The starting design was a helical minibinder of 85 residues that laid its second and fourth helices against the strands and neighbouring loops of a bacterial target, the putative septation protein SpoVG. All structures and effects on binding described here came from a predictive model, not from laboratory measurement.

Target sequence: MNITEVKIFPRAAAEGEDQKLKAYASITFDESFVVWGLKVIDGKNGLFVVMPSRKLSDGTFKDIAHPLNNETRGQIEKLVLDKYSNITQGSEERAQ

Starting binder sequence: SFEEQLEALLAKNGLSLEVFMDIVDDLKEELKDAKLTDDQKKTVASTFGAAVVSIVANGGSDDDLMKATVAAFNMIDKLAAKNES

Folding the sequences together gives this model.
């Protein structure tokens, strides 16, 4: 099962913003299945990816879709964050 | 009704109203915490609502809904930055 597309819908940079939601994302598997509504969140320990979820009546959240193992979760997170960086940092050159 | 038309559009694209309402709740929370006037909050909400209505009426895509959502967040950010200066 291959991730064949990652789409990023980033917020523009904002002055004085709270941390948190930086982008929405979607991922496509094998050109055949999309998971829509992932989020890129800027937390205290850096950026991370949240699966699409629904808010329950008690105020907690439950994932609508989730990876079945940590390897797949890591693959999703890496690809989404890599794409986010490419889009938001543009053609950032390493100073060497 | 509008809700029925929205639900049909989302279902046609393999999406549930719950996923879209989670996104709308994100926007509501952002508006609640934003340093905006009540008139500015109303402007963001009405602009987003009008965009969603237009997308549904014209048979738009889920990408169009996402773009409208991000545009609403960008509008909040722009107005908040204006108020800080």
């Amino acid at each position: 099962m291959n991730i064949t597309e990652v789409k990023i819908f980033p917020r523009a940079a904002a002055e004085g913003e709270d941390q948190k939601l930086k982008a929405y994302a979607s991922i496509t598997f094998d050109e055949s299945f999309v998971v829509w509504g992932l989020k890129v969140i800027d937390g205290k320990n850096g950026l991370f990816v949240v699966m699409p979820s629904r808010k329950l009546s008690d105020g907690t959240f439950k994932d609508i879709a989730h990876p079945l193992n940590n390897e797949t979760r890591g693959q999703i997170e890496k690809l989404v964050l890599d794409k986010y960086s490419n889009i938001t940092q543009g053609s950032e050159e390493r100073a060497q | 009704s509008f809700e029925e038309q929205l639900e049909a559009l989302l279902a046609k694209n393999g999406l549930s109203l719950e996923v879209f309402m989670d996104i709308v709740d994100d926007l509501k929370e952002e508006l609640k915490d934003a340093k905006l006037t009540d008139d500015q909050k109303k402007t963001v909400a009405s602009t987003f609502g009008a965009a969603v209505v237009s997308i549904v009426a014209n048979g738009g895509s889920d990408d169009d809904l996402m773009k409208a959502t991000v545009a609403a967040f960008n509008m909040i950010d722009k107005l908040a930055a204006k108020n800080e200066s």

The middle of the interface was largely nonpolar. The binder's M66 lay against the target's F9, Y24 and W36, and binder residues L15, V19, I23, D62, K67, V70 and F73 gathered around the same aromatic rings. Farther out, the binder's E18, D26 and D63 formed salt bridges with the target's R54, K39 and K7, respectively, while its E30 and D77 both paired with the target's R11.

Each design was made from the best one so far, called the reference, and compared with it. All replacements were in the binder, and the starting design was the first reference.

The first design carried F73Y, in helix 4, where phenylalanine rested against the target's R11, L21 and Y24. With this replacement, the binder was predicted to match the reference. Tyrosine kept those contacts and added a hydrogen bond to the target's Y24. The new bond may only have repaid the cost of taking a hydroxyl out of water, and F73 stayed.

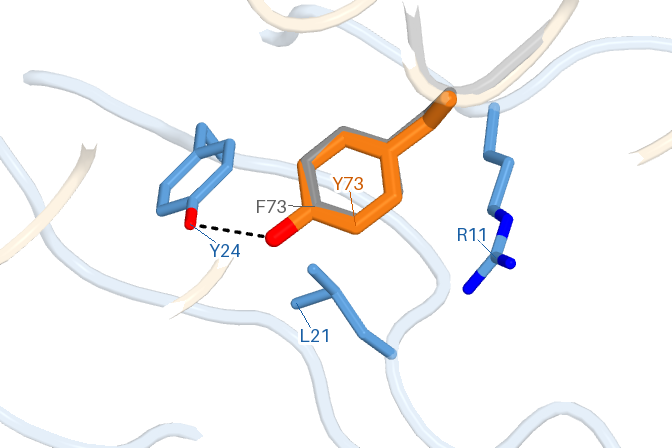
F73Y is shown with the old side chain in gray, the new one in orange and the target's R11, L21 and Y24 in blue. Only one of the repeated predictions is pictured each time, with dashes for its possible hydrogen bonds; a bond that most other predictions lack is treated as absent in the text.

D26Y replaced a helix 2 aspartate that hydrogen-bonded to the target's Y24 and formed a salt bridge with its K39. Predicted affinity fell far below that of the reference. The variant could not be placed reliably on the target, but a bulky, neutral ring was probably a poor substitute for a small carboxylate serving two polar partners.

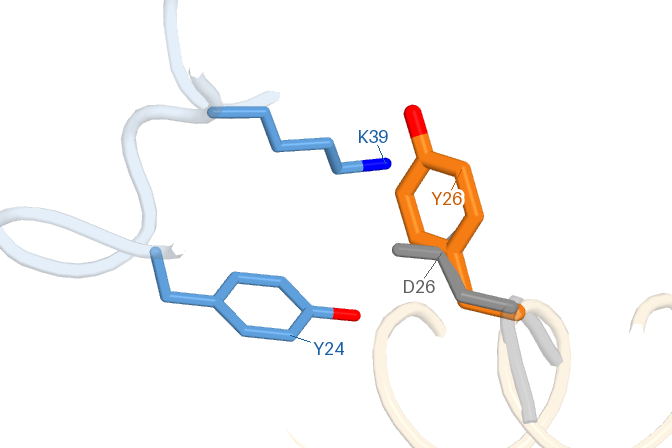
D26Y is laid onto the earlier design's pose, beside the target's Y24 and K39.

T37S altered a loop residue that had no consistent contact with the target. According to the prediction, the variant bound much as the reference did. Serine also stayed clear of the target, so the missing methyl group presumably mattered little.

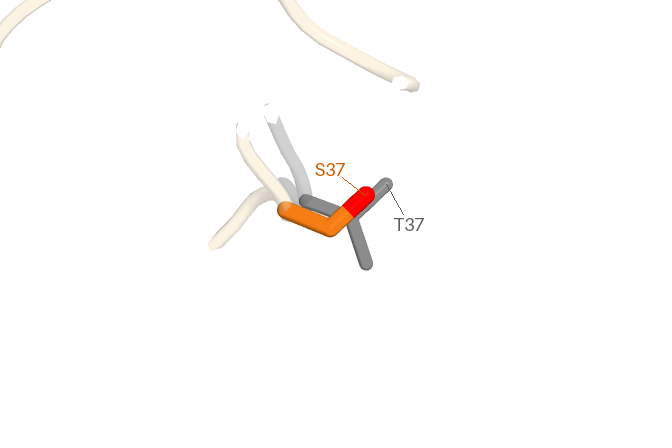
T37S is shown with no target residue near enough to be drawn.

D62L changed a helix 4 aspartate that leaned on the target's W36. Adding this replacement made little difference to modelled binding. Leucine touched the same ring, which suggested that a more hydrophobic side chain here was not enough in itself to help.

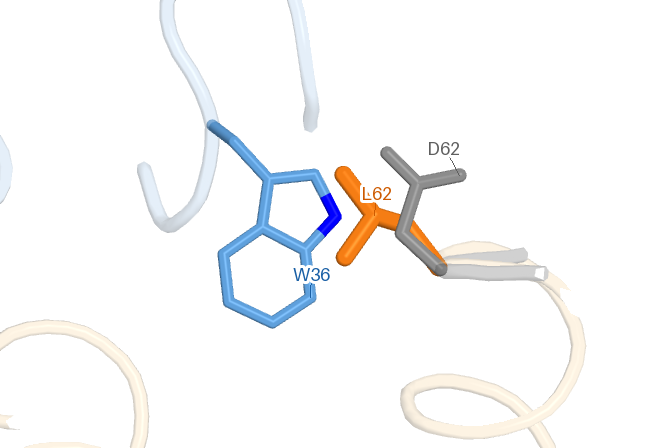
D62L is shown beside the target's W36.

E30V removed the helix 2 glutamate that paired with the target's R11. The reference was predicted to remain the better binder. Valine only grazed the arginine, and the likely cost was the salt bridge, which a short, uncharged side chain cannot supply.

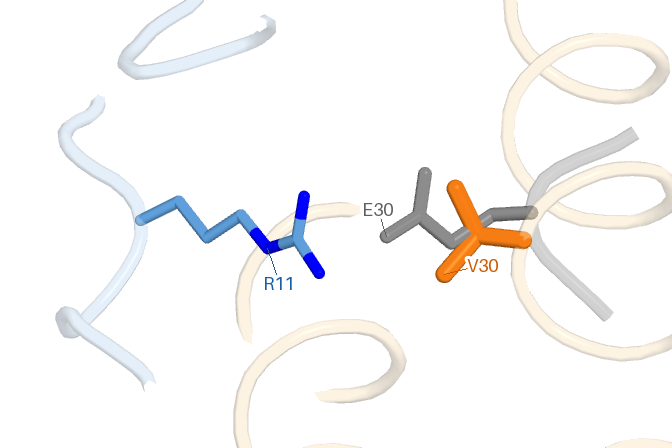
E30V is shown with the target's R11.

L15K put lysine in place of a loop leucine that lay against the target's W36. Computed affinity improved, and this design became the reference. Lysine made no lasting contact of its own, but the binder's E18 and V19 now touched the target's I64, and V19 also reached the target's P52. The benefit may have been indirect, through a change in how helix 2 settled.

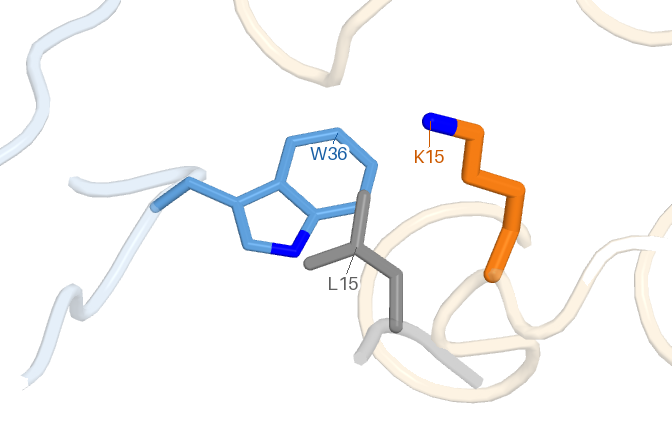
L15K is shown near the target's W36.

With K15 in place, D22A shortened a helix 2 aspartate that paired with the target's K39 and lay against its S53, hydrogen-bonding to that residue's backbone. The prediction put the variant about level with the reference. Alanine merely brushed the target's S53, R54 and I64, and several neighbouring contacts disappeared. The aspartate's polar bonds apparently brought little net benefit, although the replacement was not kept.

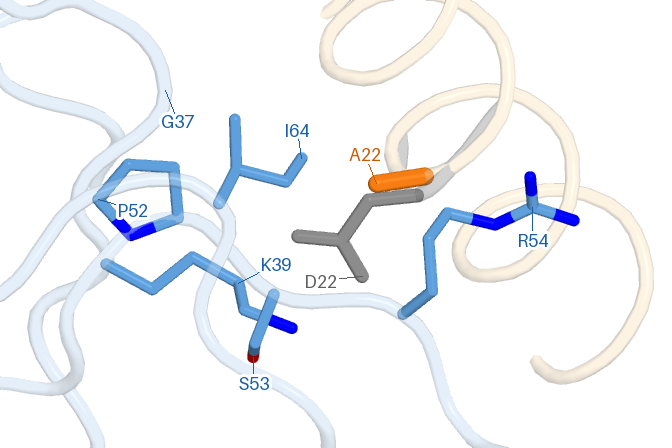
D22A is shown among the target's G37, K39, P52, S53, R54 and I64.

The next design combined N13D, K15M and D62A. Neither N13 in helix 1 nor K15 in the loop held a regular contact, whereas D62 touched and hydrogen-bonded to the target's W36. Together, the replacements were expected to tighten binding, and all three passed into the new reference. The target's W36 now had a hydrogen bond to the backbone of D13, with M15 and A62 against its ring. A better fit around the tryptophan was a plausible reason, but no single replacement could be credited.

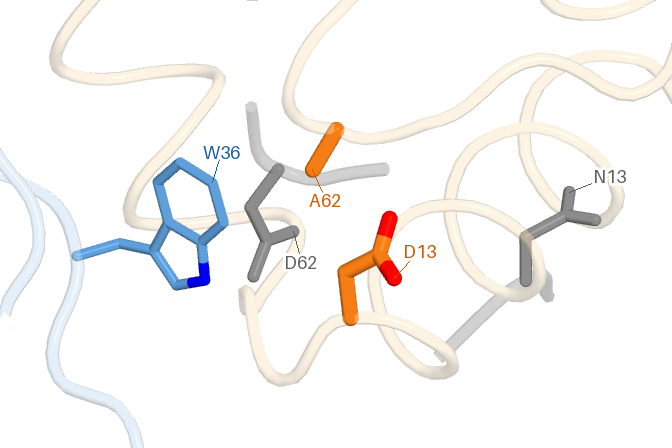
D62A and N13D are shown with the target's W36.

M66W enlarged the helix 4 methionine that sat among the target's F9, Y24 and W36. The reference was predicted to be the better binder by far. No dependable arrangement of the complex emerged, probably because a rigid double ring could not fit the space occupied by a flexible chain.

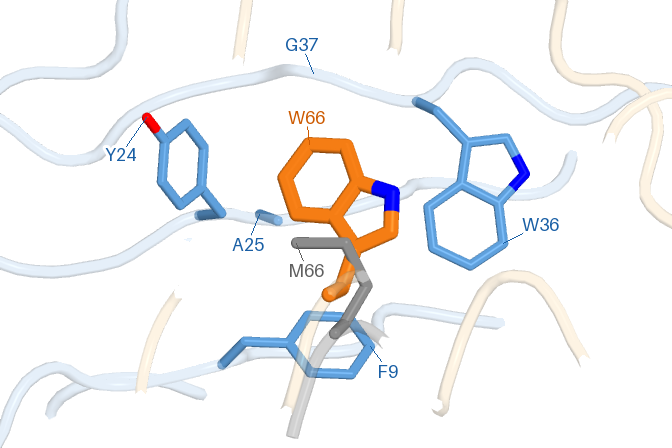
M66W is shown with the target's F9, Y24, A25, W36 and G37.

M66I replaced the same methionine, in the same aromatic surroundings, with a branched side chain. Predicted affinity showed no real departure from the reference, which kept M66. Isoleucine still reached the target's F9, Y24 and W36, so the position seemed to accept different nonpolar shapes of moderate size.

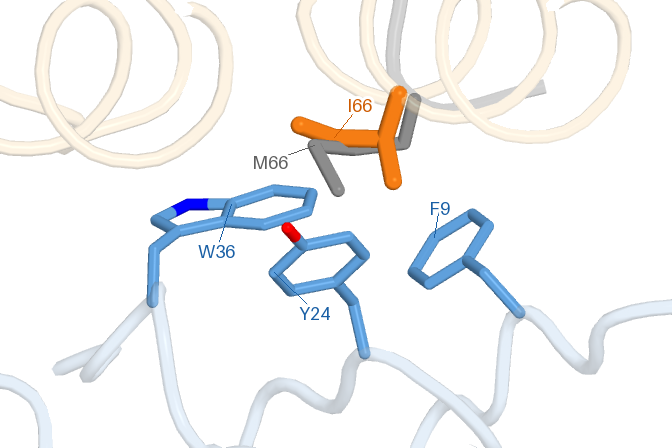
M66I is shown against the target's F9, Y24 and W36.

F73Y was then made in the current reference, where phenylalanine still touched the target's R11, L21 and Y24. According to the model, this variant bound about as well as the reference. Tyrosine retained those neighbours, this time without a hydrogen bond. In both backgrounds, the hydroxyl appeared to be tolerated but unnecessary.

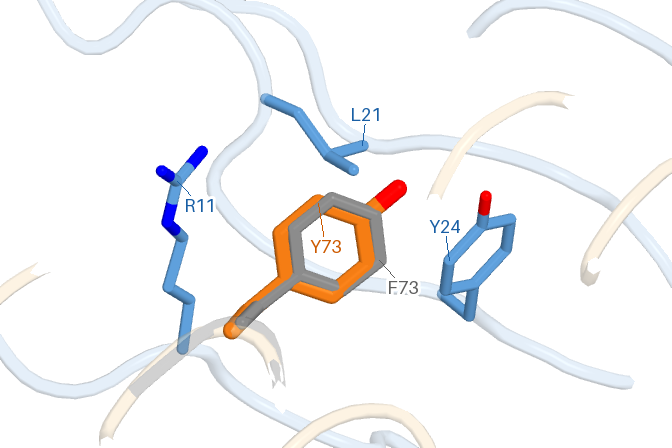
F73Y is shown beside the target's R11, L21 and Y24.

E18Q took the charge off a helix 2 glutamate that lay along the target's R54. The replacement left modelled binding essentially unchanged. Glutamine rested against the same arginine, and since E18 formed no salt bridge in this reference, a neutral side chain of similar shape could presumably do the same job.

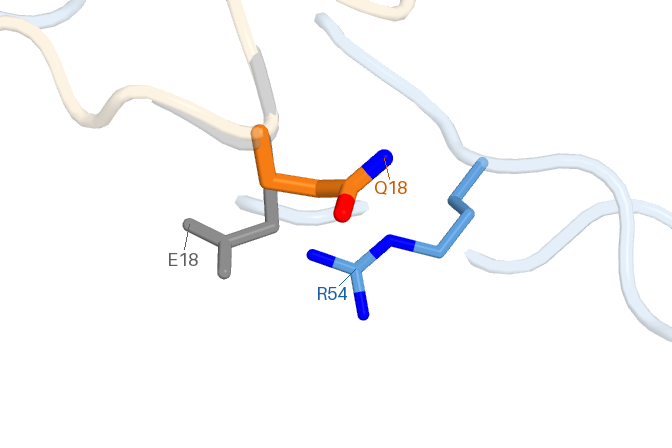
E18Q is shown with the target's R54.

N74D introduced a charge in helix 4, where asparagine touched the target's A12 and hydrogen-bonded to its backbone. The resulting design was predicted to roughly equal the reference. Aspartate preserved both interactions, probably because it is close to asparagine in size and can also accept a hydrogen bond.

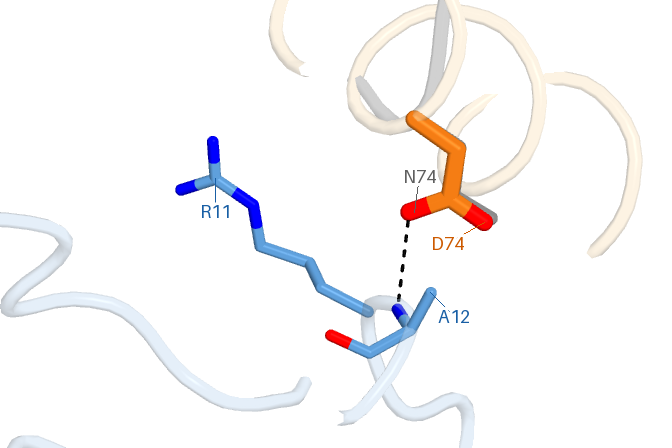
N74D is shown beside the target's R11 and A12.

Another design joined G14M, K67M and N74T. The loop residue G14 had only skimmed the target's V34 and W36, while in helix 4, K67 lay on the target's F9 and N74 bonded to the backbone of the target's A12. Computed affinity declined from that of the reference. M14 pressed against the target's V34, and M67 and T74 kept their predecessors' contacts, but the binder's D77 lost a hydrogen bond to the target's Q19. This design alone could not show which replacement was responsible.

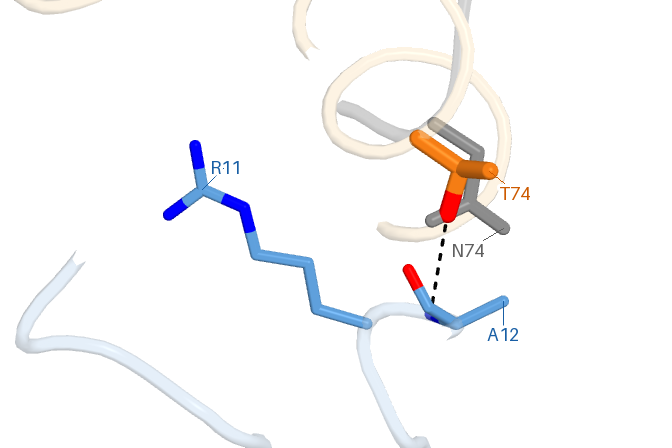
N74T is shown with the target's R11 and A12.

G14I changed only that glycine, at the edge of the target's V34 and W36. According to the prediction, the variant bound far worse than the reference. Isoleucine settled against the target's V34, so the contacts did not explain the drop. Glycine permits backbone angles that other residues resist, and the loop may have needed that freedom, which would also fit the decline of the design containing G14M.

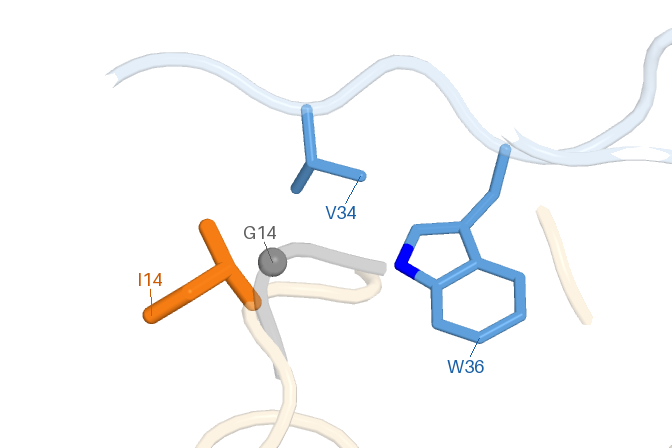
G14I is shown near the target's V34 and W36.

K67F, F73L and E84D came together in helix 4. K67 had touched the target's F9, F73 had touched the target's R11, L21 and Y24, and E84 had no regular partner. Adding all three was expected to leave binding about the same. F67 stayed on the target's F9, L73 reached only the target's R11, and D84 remained free. An aromatic ring at position 73 thus seemed dispensable, unless another replacement made up for its loss.

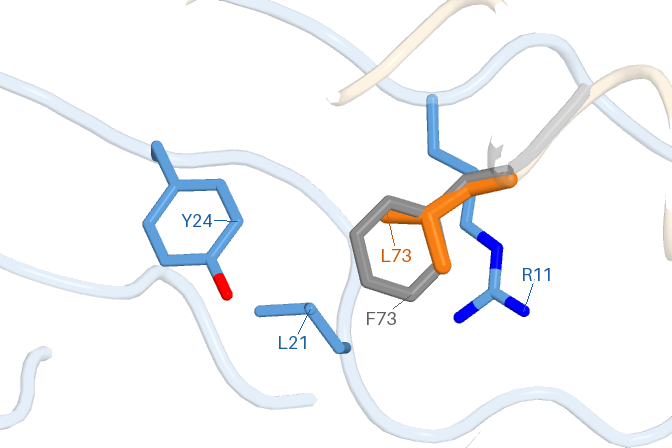
F73L is shown with the target's R11, L21 and Y24.

A62Y placed an aromatic ring where alanine met the target's W36. The reference was predicted to outperform this design by a wide margin. Tyrosine still touched the tryptophan, but the binder's V19 and M66 no longer did. Aspartate, leucine and alanine had all been accommodated here, so the larger ring probably crowded its neighbours away from their shared partner.

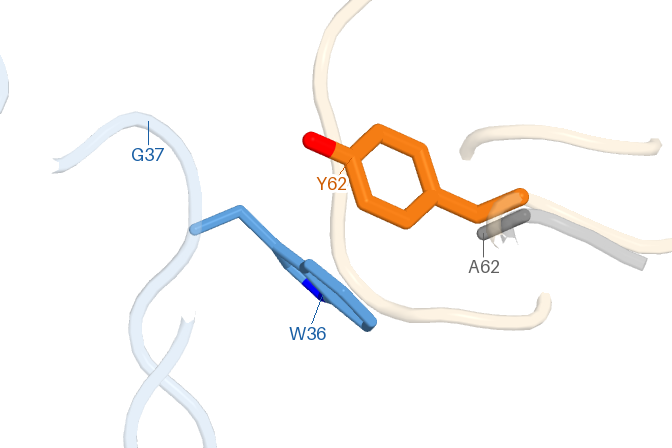
A62Y is shown beside the target's W36 and G37.

V70F enlarged a helix 4 valine that sat against the target's F9 and R11. Predicted affinity dropped steeply from that of the reference. Phenylalanine additionally reached the target's P10, A23 and Y24, but the binder's K67 came off the target's F9, F73 came off the target's Y24, and D22 lost its salt bridge to the target's R54. The ring likely acted as a wedge, gaining contacts at the expense of the overall fit.

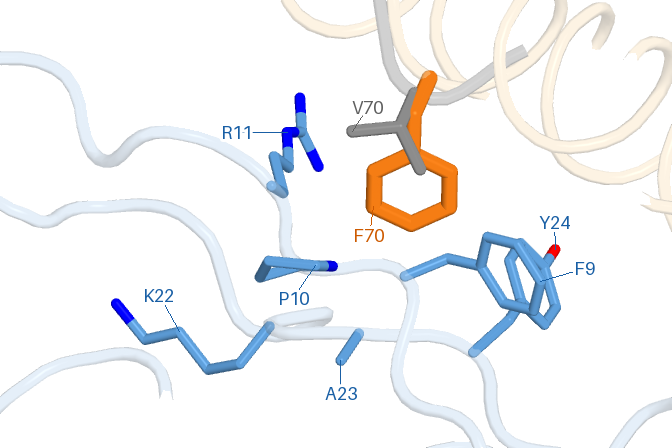
V70F is shown among the target's F9, P10, R11, K22, A23 and Y24.

D22T replaced the helix 2 aspartate that, in this reference, formed a salt bridge with the target's R54. According to the prediction, the variant bound better, and it became the reference. Threonine lay against the arginine, while the binder's E18 took over the salt bridge and touched the target's I64. The same handover had accompanied M66I without benefit, so threonine's own fit may have mattered. It perhaps offered a surface that alanine, tried in an earlier background, was too small to provide.

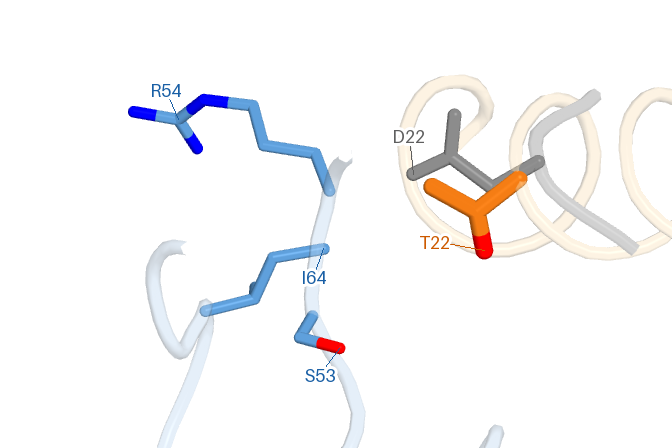
D22T is shown with the target's S53, R54 and I64.

The best design overall therefore carried N13D, L15M, D22T and D62A, and it was predicted to bind far better than the starting design.

Final binder sequence: SFEEQLEALLAKDGMSLEVFMTIVDDLKEELKDAKLTDDQKKTVASTFGAAVVSIVANGGSADDLMKATVAAFNMIDKLAAKNES

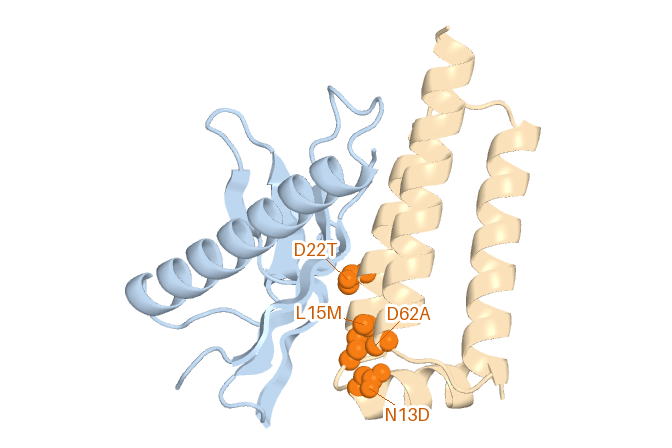
The whole final complex is shown with the target in pale blue, the binder in pale orange and the side chains that differ from the start as orange spheres.

Taken together, the predictions favoured a binder that covered the target's F9, Y24 and W36 with nonpolar side chains of modest size. In the binder, that meant methionine or isoleucine at position 66 and valine at 70, supported by V19 and I23. The combination of D13, M15 and A62 suited the target's W36, and glycine was preferred at binder position 14. Position 73 was more forgiving, accepting tyrosine and, alongside other replacements, leucine.

Around this centre, the best modelled interface met the target's positive charges with acidic side chains. The evidence was clearest for the binder's D26, facing the target's Y24 and K39, and for its E30, facing the target's R11. The binder's D63 and D77 also formed salt bridges but were never varied. Threonine was favoured at position 22, beside the target's R54, and either asparagine or aspartate at 74 served the backbone of the target's A12. The changes to avoid, according to the predictions, were large aromatic residues at binder positions 26, 62, 66 and 70, a bulky side chain at 14, and the loss of the carboxylate at 30.